# Designing a minibinder against a phosphatase regulatory subunit

The target was protein phosphatase 1 regulatory subunit 3B-like from Rhopilema esculentum, possibly just one domain of it.

Target sequence: MGKSNSKEKVQVPANKLVPCFDLKVEQEKTNIGFISLENICINGRNVTGIISVENFDQNEENWEVKVRFTLNSWNSYNDEACECVEEEPDSKMDDRKRFKFVINVPVGMTLECAICCGNAMNGTEFWDNNNEKNYKFTDMVSSVS

Its site centred on a strand running from Leu37 to Asn43, with the Lys16 to Leu23 stretch and short helical segments nearby.

The starting design was a 63-residue minibinder: MKTLAEKIKEILGEELYNVNSILLKDIDYDDVVYLEIFEGENFVRVTAELKDGSFIIRFLRRR

This is the structural model for those sequences.
């Protein structure tokens, strides 16, 4: 069925929890680094992140991937362990491992987070904190009825 | 049905980007109501809003 009004360019306004990153950070993502937040899905008040981590040693059981987040501008924070997720090998460009977190952001609160991969044996940590700006999410302040 | 991954490949060229991740290939493009593609120097950021109001932000490497 031909859809003369079925436009691929989308012109509808968004009325949601939205990311609040610095949009010019493309240069800082050039070097993906040991750990990188590569996918973010926002569904209502749930923020899902997919983290990729360099696969330097497939048998290291001492590495832990976590998200450190705050709902109150770093007056306090929480650490949550991320779950390893499986991807089909045919769909990957790289040899990196993937991990997932889900954070619910209560109404009236914001989210700011960074991600970490640490080794409990030697204390080594790798961070992606969006070049010290962190990943931020807030309510859309403007609404038009 | 065209997937969001297939649509992105049409726009950017498949050999430049690997967009066949589980998340992107499982999304029906008919469910996408907003799509933005930002090309940085060494990455591409895809932002999509779906009919159910969810947002997806994906960073893709060029090489």
């Amino acid at each position: 069925m031909g859809k003369s009004n079925s436009k691929e360019k989308v012109q509808v306004p968004a009325n949601k929890l939205v990311p609040c990153f610095d949009l010019k950070v493309e240069q800082e993502k050039t070097n993906i680094g040991f750990i990188s937040l590569e996918n973010i899905c926002i569904n209502g008040r749930n923020v899902t992140g997919i983290i990729s981590v360099e696969n330097f040693d497939q048998n290291e059981e001492n590495w832990e991937v976590k998200v450190r987040f705050t709902l109150n501008s770093w007056n306090s924070y929480n650490d949550e362990a991320c779950e390893c997720v499986e991807e089909e090998p045919d769909s990957k460009m790289d040899d990196r491992k993937r991990f997932k977190f889900v954070i619910n952001v209560p109404v009236g609160m914001t989210l700011e987070c960074a991600i970490c991969c640490g080794n409990a044996m030697n204390g080594t940590e790798f961070w992606d904190n969006n070049n010290e700006k962190n990943y931020k999410f807030t309510d859309m302040v403007s609404s038009v009825s | 049905m065209k997937t969001l991954a297939e649509k992105i490949k049409e726009i950017l060229g498949e050999e430049l980007y690997n967009v066949n991740s589980i998340l992107l290939k499982d999304i029906d493009y008919d469910d996408v109501v907003y799509l933005e593609i930002f090309e940085g120097e060494n990455f591409v950021r895809v932002t999509a809003e779906l009919k159910d109001g969810s947002f997806i932000i994906r960073f893709l490497r060029r090489r």

The binder's third strand paired with the target's strand, with binder residues 55, 57 and 59 making backbone hydrogen bonds to target Ile42, Ile40 and Glu38, respectively. All structures and changes in binding described here were computed, and none was checked by experiment. Substitutions always refer to the binder, and each round was compared with the best design so far.

## Round 1: Glu41Leu + Phe59Lys

Glu41Leu + Phe59Lys ranked worse and was discarded. Loop position 41 only grazed the target with either side chain. In the third strand, Lys59 kept the backbone pairing but traded packing on target Glu38 for hydrogen bonds to Ser36 and Leu37 and a salt bridge with Asp128. These polar contacts may not have repaid the loss of an aromatic ring, though neither substitution was tested alone.

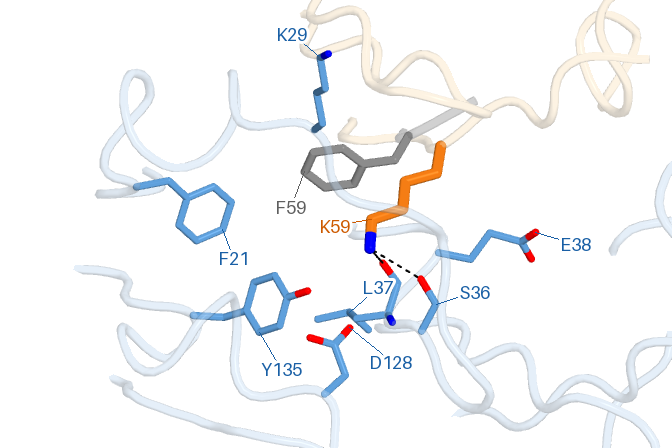
Phe59Lys near target Leu37, Glu38 and Asp128, with the old side chain gray, the new one orange and target residues blue. Here and below, any dashes link polar atoms that lie close in one sampled model; the discussion ignores those that don't recur across predictions.

## Round 2: Asn42Ser

Asn42Ser was predicted to be neutral and was not kept. This loop asparagine had rested on target Thr30, whereas the shorter serine found no lasting partner, suggesting that the contact was worth little.

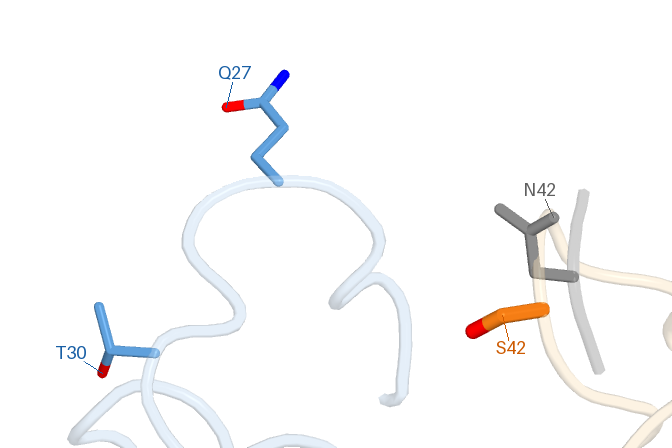
Asn42Ser beside target Gln27 and Thr30.

## Round 3: Ile22Gln

Ile22Gln ranked better and became the best design so far. In the second helix, isoleucine had brushed target Glu86, Glu87 and Glu88, while glutamine brushed only Glu88. The binder shifted, bringing its Ile57 onto target Ile40, and its Arg58 lost a salt bridge with target Glu38 but hydrogen-bonded to Asn39. Removing a hydrophobic group from acidic surroundings may have helped, as may the repositioning.

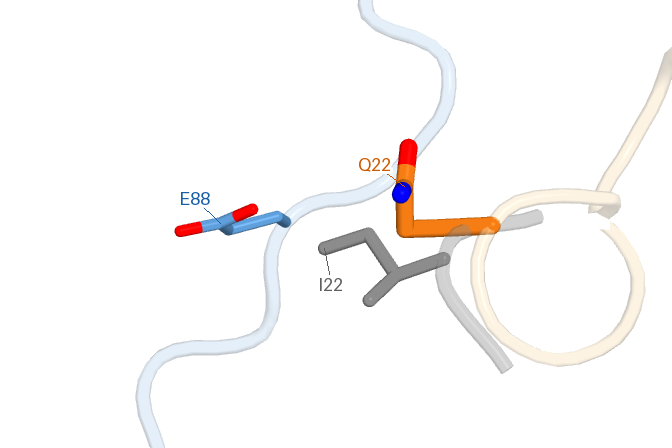
Ile22Gln near target Glu88, with the old binder laid onto the new pose.

## Round 4: Arg45Glu

Arg45Glu was predicted to be harmful, so arginine stayed. Both residues made only glancing contact from the second strand, near target Phe21. The binder moved, however, and its Arg61 lost a salt bridge with target Asp94. The charge reversal may have suited this largely acidic site poorly.

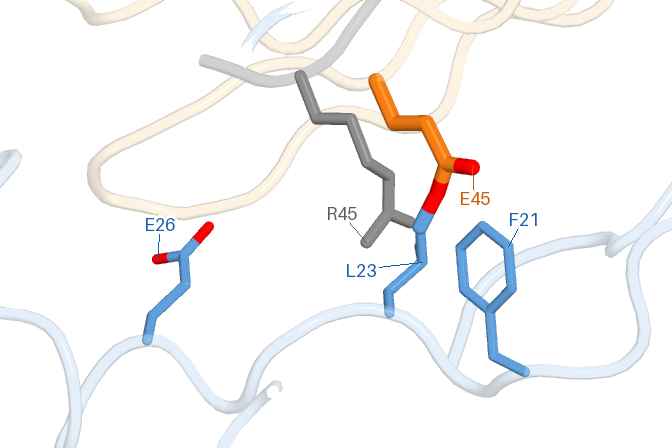
Arg45Glu with target Phe21, Leu23 and Glu26.

## Round 5: Asn20Asp + Phe55Ile

With Asn20Asp + Phe55Ile, the design was predicted to bind better, and both were carried forward. Loop position 20 had no stable target contact before or after. Ile55 preserved phenylalanine's backbone pairing and its packing on target Val18 and Ile42, and added Lys16. As the binder resettled, its Gln22, Leu23 and Ile56 also gained packing. Isoleucine's branched shape suits strands and plausibly fitted this patch, but the credit belongs to the pair.

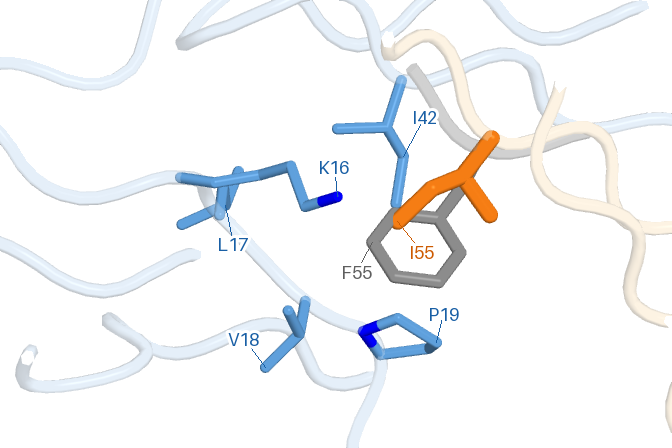
Phe55Ile among target Lys16, Val18, Pro19 and Ile42.

## Round 6: Arg58Gln

Arg58Gln was predicted to be beneficial and was adopted. In the third strand, arginine had lain against target Glu38 and Asn39. Glutamine hydrogen-bonded to both, reaching Glu38 through its backbone. An amide can donate and accept hydrogen bonds, which probably suited this polar spot.

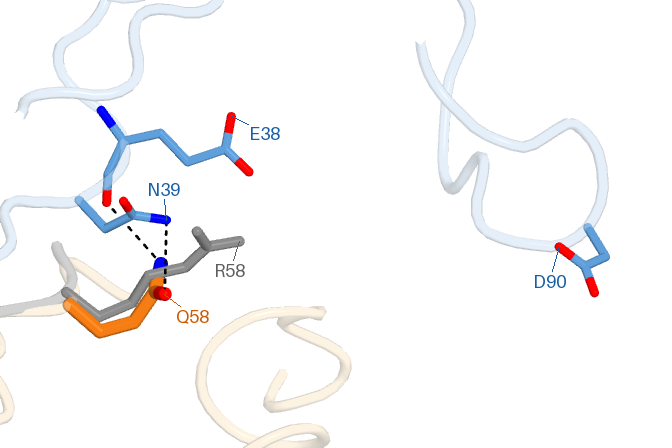
Arg58Gln with target Glu38, Asn39 and Asp90.

## Round 7: Ile57Thr

Ile57Thr ranked far worse and was rejected. Isoleucine, midway along the pairing strand, had nestled against target Pro19, Phe21 and Ile40. Threonine retained the backbone bond but packed only on Phe21. Although also branched, it is smaller and carries a hydroxyl, so it probably filled this hydrophobic patch poorly.

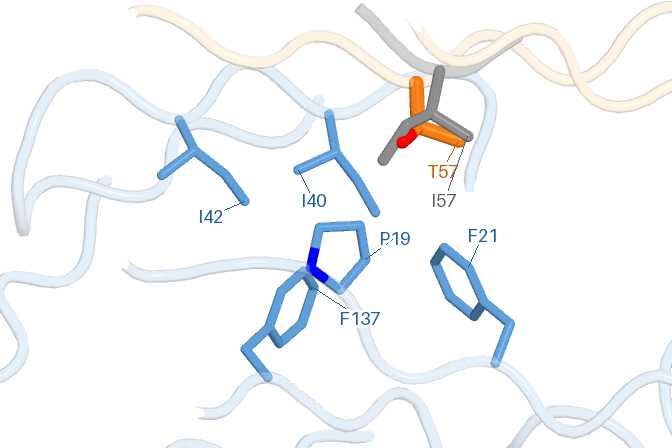
Ile57Thr among target Pro19, Phe21 and Ile40.

## Round 8: Gln22Ala

Gln22Ala was predicted to be harmless, with no clear gain, and glutamine remained. Its faint contacts with target Ser91 and Met93 vanished, while binder Asn18 settled on Met93. Round 3's benefit therefore probably owed more to removing isoleucine than to adding an amide.

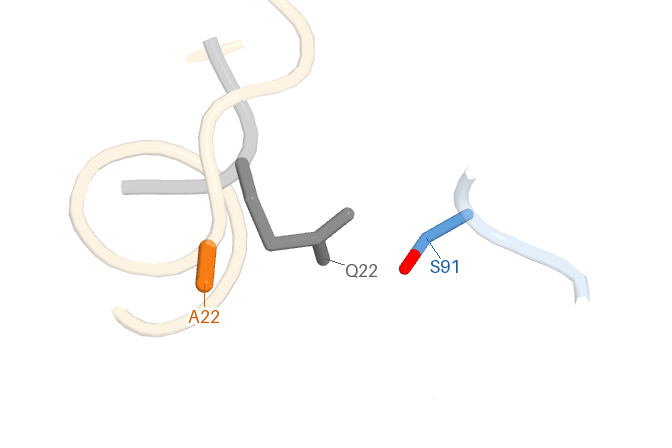
Gln22Ala near target Ser91.

## Round 9: Ile8Val + Ser21Arg + Asn42Phe

Ile8Val + Ser21Arg + Asn42Phe was predicted to be helpful, and all three were retained. Position 8, in the first helix, stayed off the interface. In the loops, Arg21 approached the similarly charged target Arg98, whereas serine had skimmed Met93, and Phe42 packed on target Glu28, replacing asparagine's tenuous contacts nearby. The ring's packing is a plausible source of the gain, but it was never isolated.

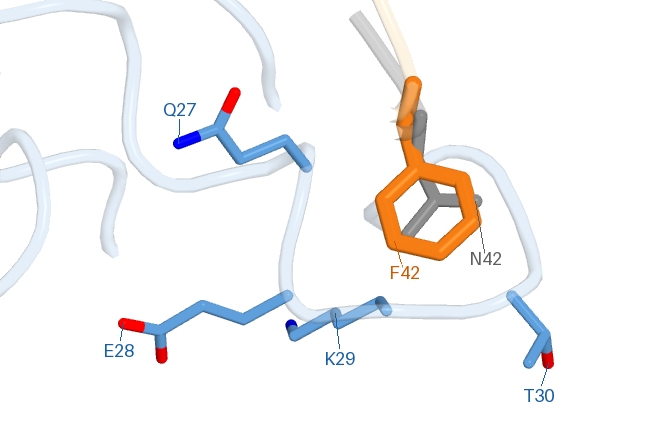
Asn42Phe beside target Gln27, Glu28, Lys29 and Thr30.

## Round 10: Arg45Lys

Arg45Lys was predicted to be deleterious and was dropped. Arginine by now hydrogen-bonded to the backbone of target Phe21, while lysine merely grazed Phe21 and Leu23. Since glutamate and lysine both fell short, arginine's reach and guanidinium group seemed to matter beyond charge alone.

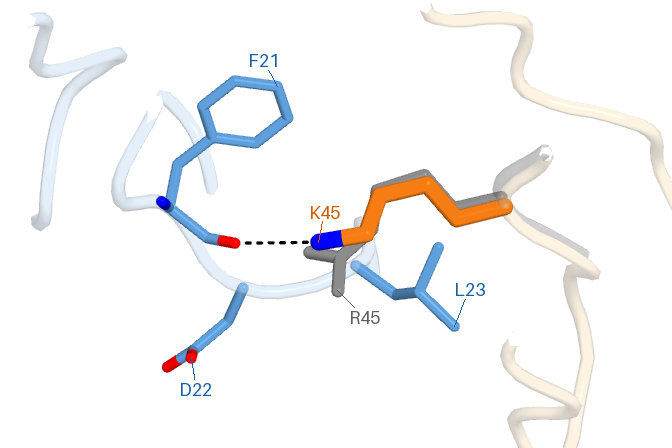
Arg45Lys with target Phe21, Asp22 and Leu23.

## Round 11: Lys7Glu + Asn18Arg

Lys7Glu + Asn18Arg ranked worse, and neither was kept. Position 7, in the first helix, had no persistent target contact. Loop residue 18 went from brushing target Met93 to brushing Met93 and Asp94, without a salt bridge. These small differences did not explain the decline.

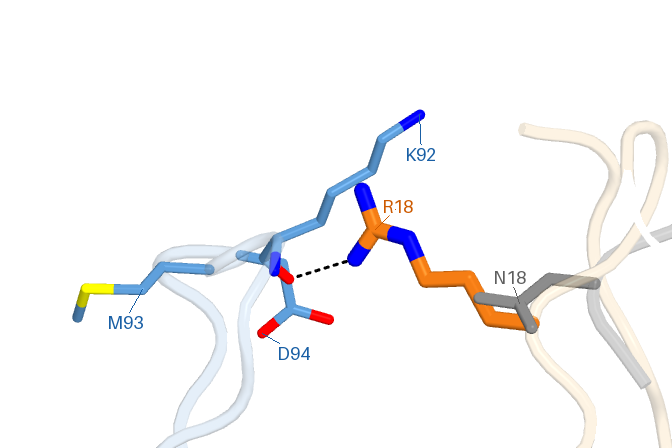
Asn18Arg near target Lys92, Met93 and Asp94.

## Round 12: Val33Asp + Gln58Ser

The Val33Asp + Gln58Ser variant was predicted to bind far worse and was set aside. Ser58 hydrogen-bonded to target Asn39 but lost glutamine's bond to the Glu38 backbone. Position 33 lay off the interface in the first strand, where aspartate, a poor strand former, may have unsettled the fold. Either substitution could have been responsible.

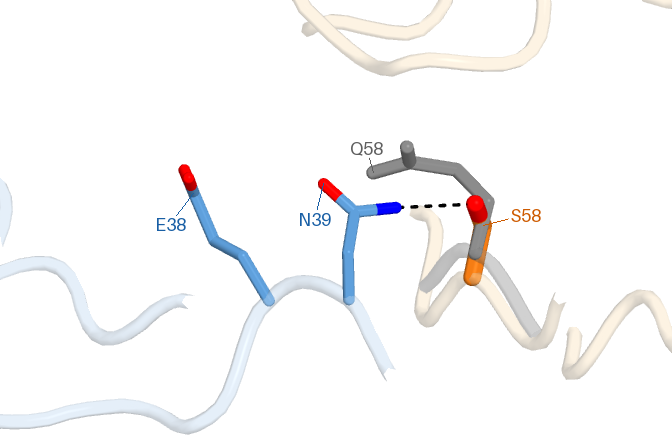
Gln58Ser beside target Glu38 and Asn39.

## Round 13: Gly53Glu

Gly53Glu ranked far worse, so glycine stayed. The backbone hydrogen bond from this end of the third strand to target Lys16 survived, though binder Phe59 lost its packing on target Tyr135. Glycine may permit a backbone shape that glutamate resists, but the contacts alone did not account for so large a drop.

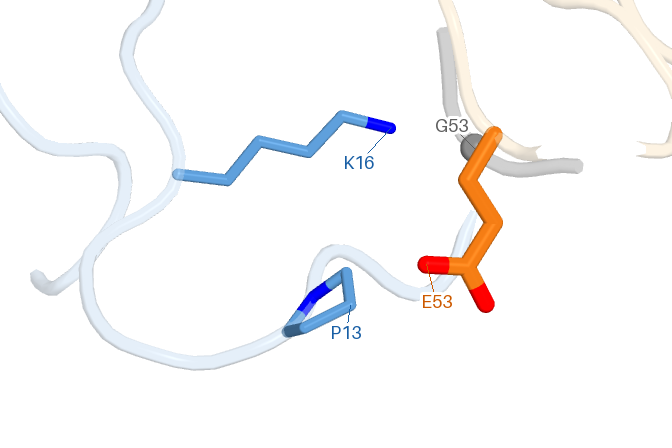
Gly53Glu near target Pro13 and Lys16.

## Round 14: Ile55Ala

Ile55Ala was predicted to be strongly deleterious and was discarded. Alanine maintained the backbone bond to target Ile42 but gave up all packing on Lys16, Val18, Pro19 and Ile42. As at position 57, strand pairing apparently needed support from a substantial hydrophobic side chain.

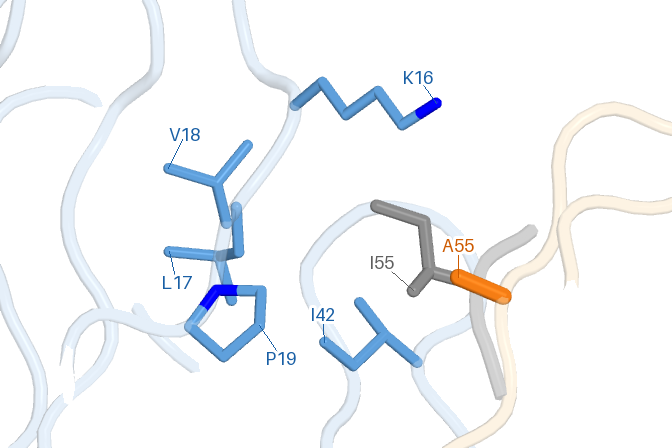
Ile55Ala facing target Lys16, Val18, Pro19 and Ile42.

## Round 15: Ser54Leu + Ile55Val

Ser54Leu + Ile55Val was predicted to bind much worse and was rejected. The neighbours exchanged partners: position 54 moved from target Asn43 to Lys16, while position 55 left its hydrophobic patch for Asn43 and lost its backbone bond. Binder Ile56 and Ile57 also lost packing. This end of the strand seemed to have slipped out of alignment, through either substitution or both.

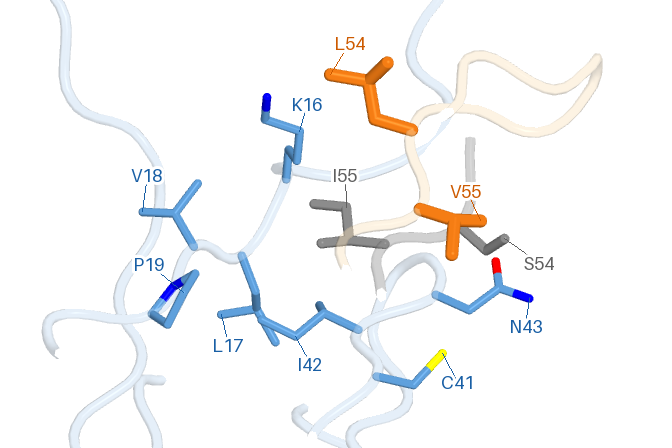
Ser54Leu + Ile55Val with target Lys16, Val18, Ile42 and Asn43.

## Round 16: Arg21His

Arg21His ranked about the same and was not adopted. Histidine replaced the like-charge approach to target Arg98 with a hydrogen bond to Asp90 and packing on Asp90 and Met93. These attractive contacts brought no clear benefit, suggesting a tolerant loop position.

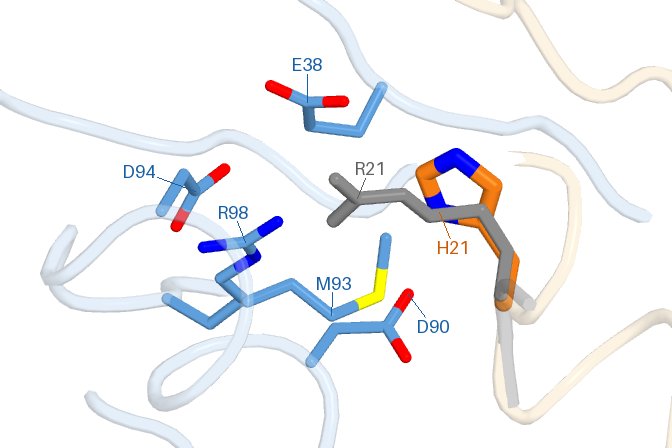
Arg21His among target Asp90, Met93 and Arg98.

## Round 17: Leu23Gln + Ile55Gly

Leu23Gln + Ile55Gly was predicted to be harmful and was not retained. In the second helix, Gln23 stayed on target Asn39 but exchanged Cys41 for Ile50. Gly55 kept only its backbone bond, so lost packing was again a likely cost. The contacts left it unclear why this decline was milder than alanine's.

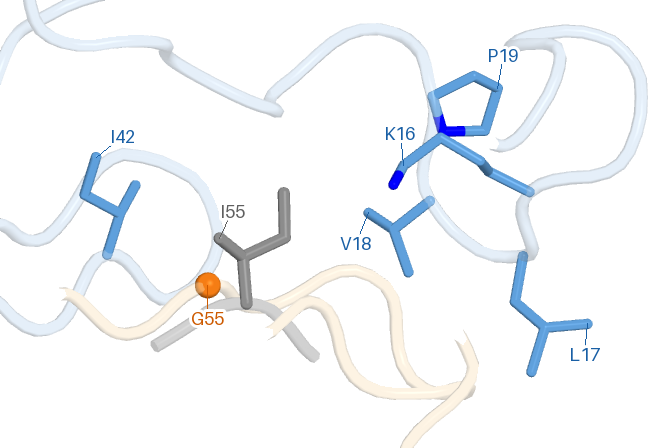
Ile55Gly facing target Lys16, Val18, Pro19 and Ile42.

## What the target wants from a binder

The best design overall came from round 9. It carried Ile8Val + Asn20Asp + Ser21Arg + Ile22Gln + Asn42Phe + Phe55Ile + Arg58Gln and ranked far better than the start, with a confidently predicted interface.

Final sequence: MKTLAEKVKEILGEELYNVDRQLLKDIDYDDVVYLEIFEGEFFVRVTAELKDGSIIIQFLRRR

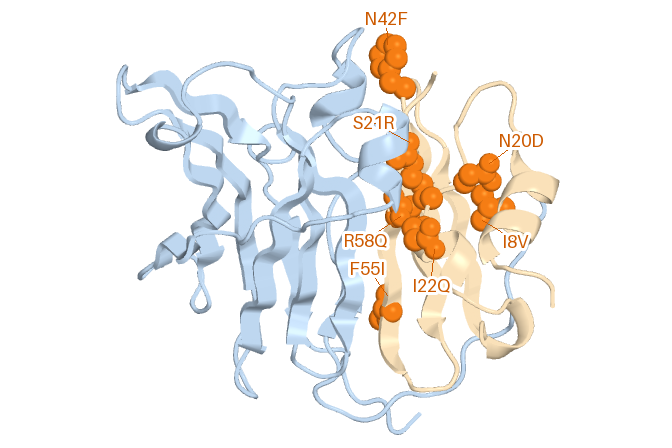
The final complex, with the target pale blue, the binder pale orange and side chains that differ from the start as orange spheres.

The predictions favor a binder strand paired with target Glu38, Ile40 and Ile42 and backed by hydrophobic side chains. Binder Ile55 covered target Val18, Pro19 and Ile42, and binder Ile57 covered Pro19, Phe21 and Ile40. Binder Phe59 lay against target Phe21, Leu37 and Tyr135, though it was only ever replaced alongside another substitution.

Around this core, the predictions favor glutamine at binder position 58 and arginine at 45, both bonding to the target's backbone, and glycine at 53. Binder position 22 accepted glutamine or alanine, position 21 accepted arginine or histidine, and phenylalanine at 42 was promising. The computed results argue against isoleucine at 22, small side chains at 55, a smaller polar one at 57, and anything that disturbs the strand's alignment.